Q: The target is an MmcQ/YjbR family DNA-binding protein from Eubacteriales.

Target sequence: MIRGSEDTAERYKQDIFKYAKQKYGAEPDYPWVKSPESAVLRHKDNAKWFALLMTVAKTSLGLNNSEIVNIINLKCDPVLIGSLIKEKGYFPAYHMNKEHWITVLLDGSVSIDELYNLIDLSYDLSK

Starting minibinder: SLEEEVRRILRRLIAFEDPVVRDGAREMLALAEAGDRLALHRRLHAQADKMDEAEDRMPPEKWREAQRLYLELAMTPDAMGPVFSYAALL

In silico complex, binder last:
Amino acid sequence: MIRGSEDTAERYKQDIFKYAKQKYGAEPDYPWVKSPESAVLRHKDNAKWFALLMTVAKTSLGLNNSEIVNIINLKCDPVLIGSLIKEKGYFPAYHMNKEHWITVLLDGSVSIDELYNLIDLSYDLSK
Amino acid sequence: SLEEEVRRILRRLIAFEDPVVRDGAREMLALAEAGDRLALHRRLHAQADKMDEAEDRMPPEKWREAQRLYLELAMTPDAMGPVFSYAALL
């Protein structure tokens, strides 16, 4: 039973890391000492980033509360971004290029299967 | 102090030869010196949209280090002060 948004985010992060390891051989890397839970998933052969996991305050996403939430930043087809950011759980990219990246909440509002599809697209776009 | 950490990161970014990376950091350092944290945060947010312009002009690992450093600033709200509100991002 899920106890709250933090439990959901932890389950999603573990599922995402397992998926990326199994499909792409990618292990999370933690390049920020002062943000030790912020993670990058990289292509094994060229180290290019295809996913960035971090926390932000909801106010940083334009929402009216200060709750800290987990997000994943993914490369996305610019054609799709305009429509996706109108859907629940999607936002303009947080401190990544907003024309090529999208921010997705890890609170359960976007299904894990949708996230796997988005991760696959990001992987292919960032090669 | 937190302000010293922000300036240290920006000075590392100024050492890059690429004008998009270097000049962005110079602009932000000037804003930090002026104490204009709202403008600093807005400029940092806008920098992310410019980073792709630099990607093909330097080795990939250098571009990723510049990006890592700019994201380090975004991940240090205590270093940027309490202006990390929705209004600060606009």

A: All structures and binding effects discussed here are computed predictions, not measurements.

Q: Round 1 makes the binder mutations D49N, D56K and P77A. Would one anticipate weaker predicted binding than with the starting design?

A: No, far better binding is predicted, so this becomes the parent sequence, the basis for further mutations. Binder D49 forms a salt bridge and a backbone hydrogen bond with target K98, whereas N49 rests against target N97. The binder shifts: its Y70 meets target H95, and its D78 hydrogen-bonds to target S60 and Y94. Positions 56 and 77 make no lasting contact before or after, but no single mutation can take the credit.

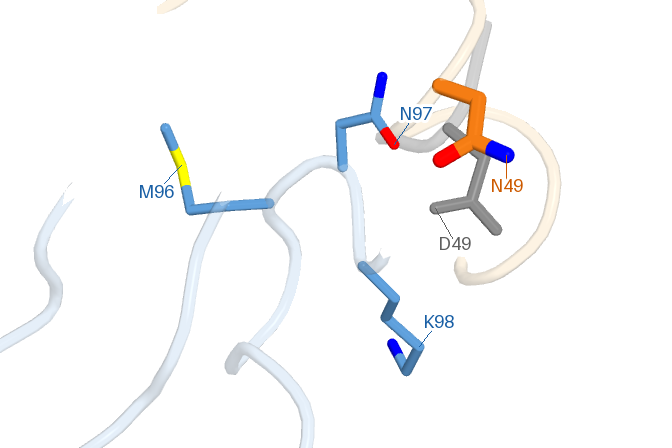
D49N beside target M96, N97 and K98, with the old side chain gray, the new one orange and target residues blue. The close-ups each come from a single predicted structure, whose polar contacts are dashed; the text goes by what most predictions agree on, which may be fewer bonds.

Q: Would L71F with S85G be a step backward?

A: No, a predicted step forward, and both join the parent sequence. Binder L71 touches target W32, W49, H95 and M96; F71 keeps these and adds L52, M54 and Y94. The larger ring plausibly fills this mostly aromatic and hydrophobic pocket better, though S85G, in a loop without steady target contact, may contribute.

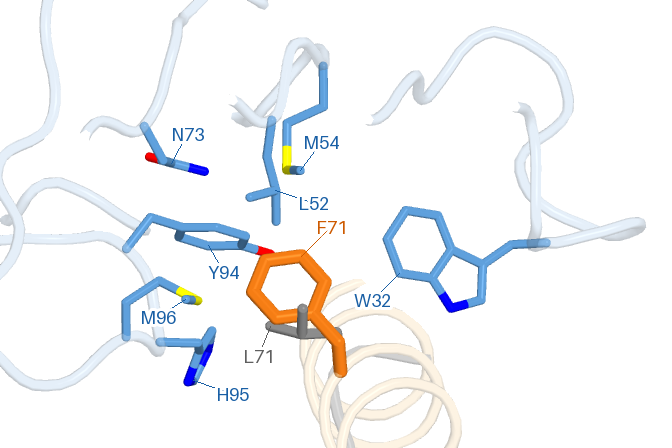
L71F among target W32, L52, M54, Y94, H95 and M96.

Q: Are N49D, F71V and M75E predicted to render the binder less effective?

A: Yes, far less effective in the predictions, with no reliable binding arrangement to inspect. Valine may underfill the pocket, while glutamate puts a charge where binder M75 lies against target W32 and S35.

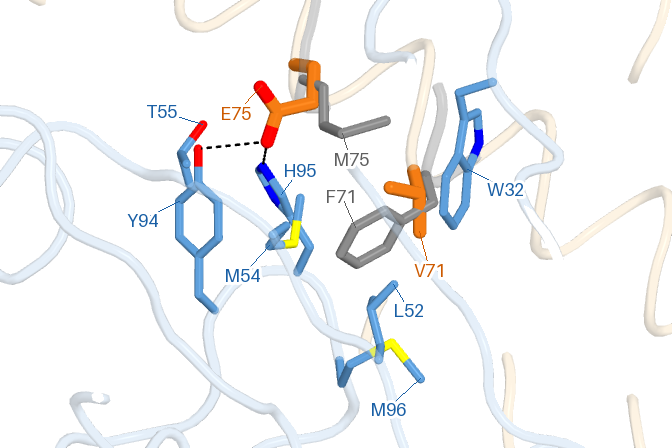
F71V and M75E near target W32, L52, M54 and H95.

Q: Would the Q67Y, Y86W variant be a stronger or a weaker candidate?

A: Weaker, the predictions suggest. Binder Y67 keeps glutamine's contact with target W49 and adds M96. In the binder's loop, however, Y86 sits against target S60 while W86 only grazes T59, and binder L90 loses target L61. The loop's losses may outweigh the gains.

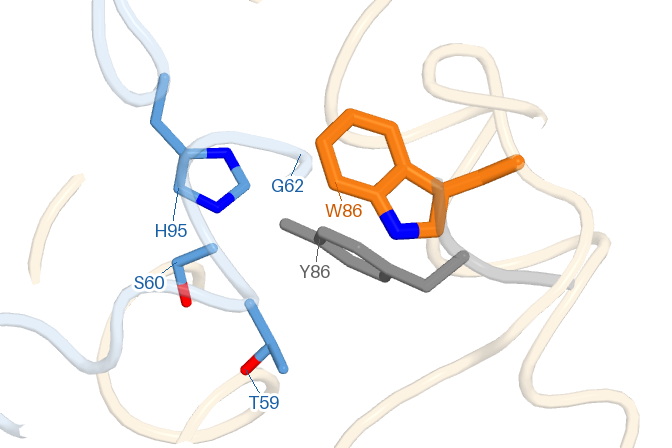
Y86W beside target T59, S60, G62 and H95.

Q: Is the E5R, A39E, H45L version expected to be a better binder than the parent sequence?

A: No, they are predicted to be on par, so the parent sequence stays. Binder R5 still touches target K34 but lacks E5's salt bridge, L45 meets target H95 as histidine does, and position 39 remains out of contact. That salt bridge therefore looks dispensable.

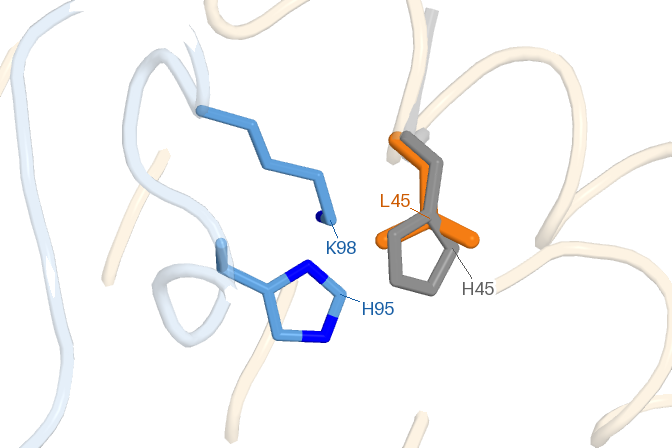
H45L beside target H95 and K98.

Q: Would R68L with A74N be predicted to give weaker binding?

A: Yes, much weaker binding is predicted. Binder L68 gains contact with target W49 but loses arginine's hydrogen bond to the backbone of target P31. Binder N74 adds a hydrogen bond to target H95, which alanine simply touches, while binder H45 loses H95. The missing arginine bond or crowding at 74 could be responsible.

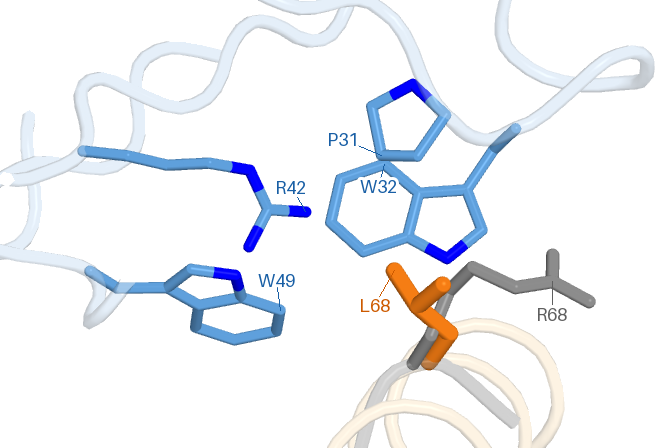
R68L among target P31, W32, R42 and W49.

Q: Would round 7, with R68K, Y70P and Y86I, be a step backward?

A: Yes, predicted binding worsens sharply. Binder K68 stays positive but loses the hydrogen bond to target P31 and the packing against W32. I86 trades target S60 for a faint touch of T59. P70 loses tyrosine's light contact with target H95, and proline may distort helix 4, the binder's main contact helix.

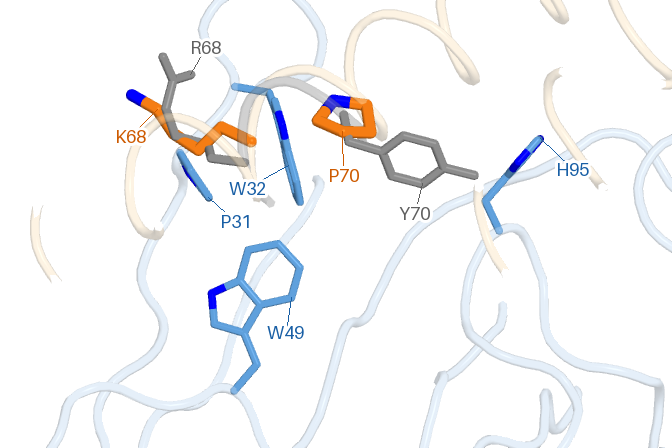
R68K and Y70P near target P31, W32, W49 and H95.

Q: Do N49Y, R68V and F71D make the modelled binder less effective?

A: Yes, it is expected to be far less effective, and no dependable complex emerges. Burying aspartate in the pocket that holds binder F71 is probably costly, and valine cannot form R68's side-chain hydrogen bond. The share owed to N49Y is unknown.

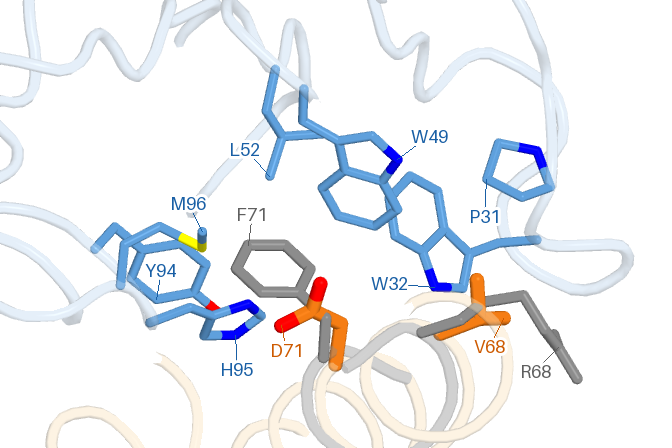
F71D and R68V among target P31, W32, W49, L52 and H95.

Q: Would A74H with D78T give a stronger or a weaker candidate?

A: Much weaker, it seems from the predictions, which cannot place the binder with confidence. In the parent sequence, A74 nestles against target H95, and D78 hydrogen-bonds to target S60, Y94 and H95. Histidine may be too bulky there, and threonine may not sustain that network.

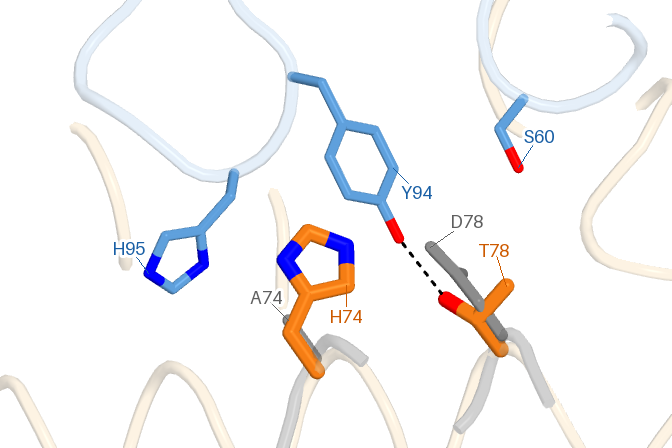
D78T and A74H beside target S60, Y94 and H95.

Q: Is the R68L, F71Q version better than the parent sequence?

A: No, it is modelled as a poorer binder. L68 again lacks the hydrogen bond to target P31. Binder Q71 hydrogen-bonds to the backbone of target H95 but gives up phenylalanine's contacts with target M54, Y94 and M96, suggesting that a polar bond repays lost packing poorly.

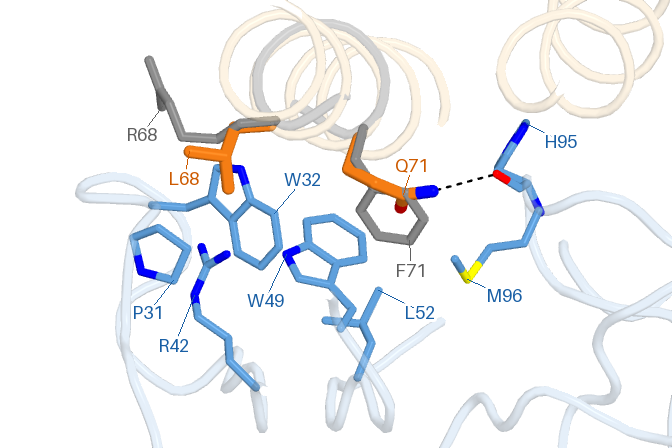
F71Q and R68L among target P31, W32, W49, L52 and H95.

Q: Would the A48Y, Q67V, F71Q variant be predicted to bind less well?

A: Yes, far weaker binding is predicted, with no trustworthy placement. Besides the loss of the ring at 71, tyrosine may crowd target M96, which binder A48 touches, and valine may fall short of target W49, which binder Q67 reaches.

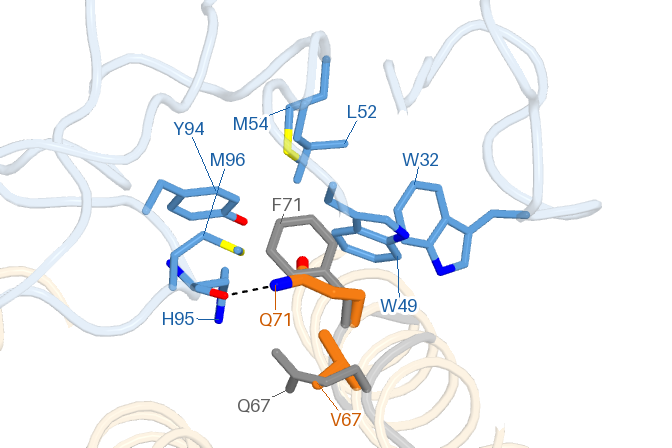
F71Q and Q67V near target W32, W49, L52 and M96.

Q: Would D52L with A87Q, in round 12, set the binder back?

A: Yes, computed binding worsens. Binder Q87 hydrogen-bonds to the backbone of target G62, which alanine only brushes. But L52 loses aspartate's hydrogen bond to target N97, and the salt bridge from binder E55 to target K48 disappears. These polar contacts from helix 3 may matter more than the new one.

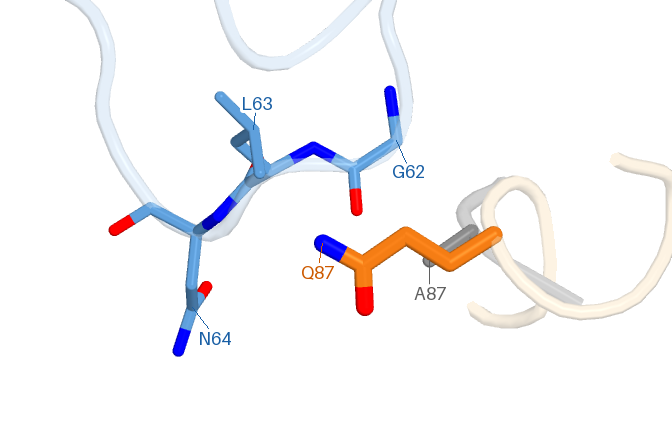
A87Q beside target G62, L63 and N64.

Q: Are N49T, Q67L and A74W expected to render the binder less effective?

A: Yes, far less effective by prediction, and its position on the target is uncertain. The replaced residues touch target N97, W49 and H95, respectively. Every larger residue tried at 74 accompanies a large drop, which suggests tight space, although none is tested alone.

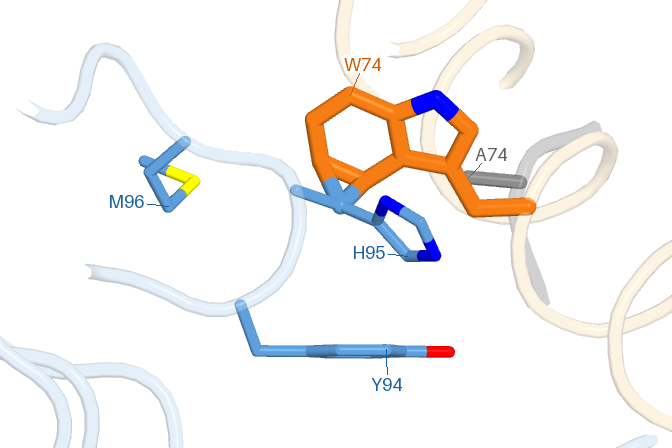
A74W beside target Y94, H95 and M96.

Q: Would the R64K, F71W, M75Y variant be a stronger or a weaker candidate?

A: Much weaker, going by the predictions, which settle on no clear complex. Larger rings at 71 and 75 may overfill the space around target W32, and lysine may not reproduce binder R64's hydrogen bond to the backbone of target N46.

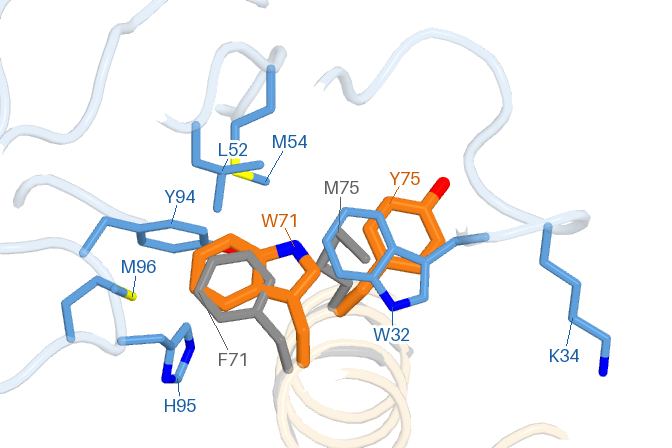
F71W and M75Y among target W32, K34, L52, M54 and Y94.

Q: Is the H45K, M75E, Y86L version modelled as a better binder?

A: No, it is predicted to be far poorer, with no reliable contacts to explain why. As in round 3, glutamate may be ill suited to methionine's place against target W32. The other mutations could disturb packing against target H95 and S60.

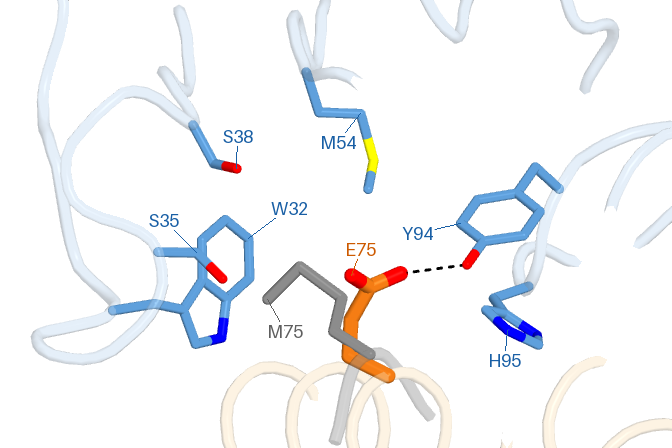
M75E near target W32, S35, S38 and M54.

Q: Would one anticipate weaker computed binding with R64P, R68N and M75R?

A: Yes, much weaker binding is predicted. Binder R75 gains a salt bridge to target E37 and hydrogen bonds to target S35 and T55, but loses methionine's contact with W32. Binder N68 also stops packing against W32, and the arginine hydrogen bonds to target N46 and P31 vanish. Proline may strain the helix too. The new polar contacts apparently cannot compensate.

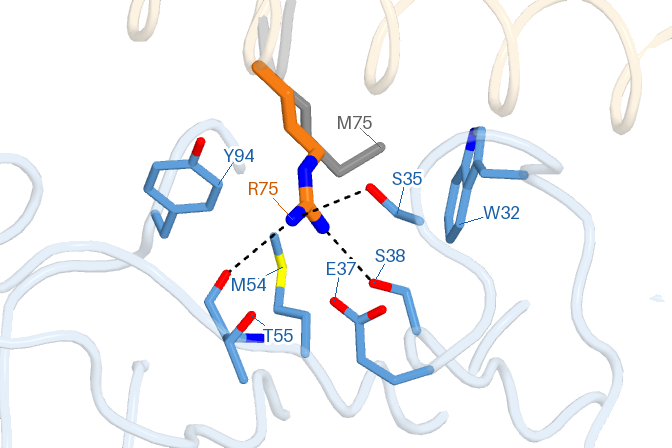
M75R among target W32, S35, E37, M54 and T55.

Q: Which design comes out best overall?

A: The round 2 design, carrying D49N, D56K, L71F, P77A and S85G, is predicted to bind far better than the start, with a confidently modelled interface.

Its sequence: SLEEEVRRILRRLIAFEDPVVRDGAREMLALAEAGDRLALHRRLHAQANKMDEAEKRMPPEKWREAQRLYFELAMTADAMGPVFGYAALL

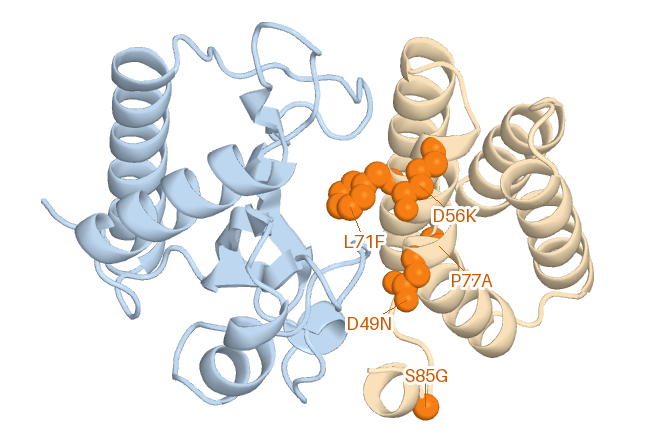
The whole final complex, with the target pale blue, the binder pale orange and side chains that differ from the start as orange spheres.

Q: What does this target want from a binder?

A: The predictions favor an intact helix 4 with phenylalanine at 71, seated among target W32, W49, L52, M54, Y94, H95 and M96. Around it they favor arginines at 64 and 68 to bond with the target backbone, a small alanine at 74, methionine at 75 against target W32, and aspartate at 78 for target S60, Y94 and H95. Polar binder residues N49 and D52 at target N97, and binder Y86 at target S60, lend support.

They disfavor proline in helix 4, bulk at 74, charge at 75, and small, polar or oversized residues at 71. Because the mutations come in groups, each of these preferences is an inference.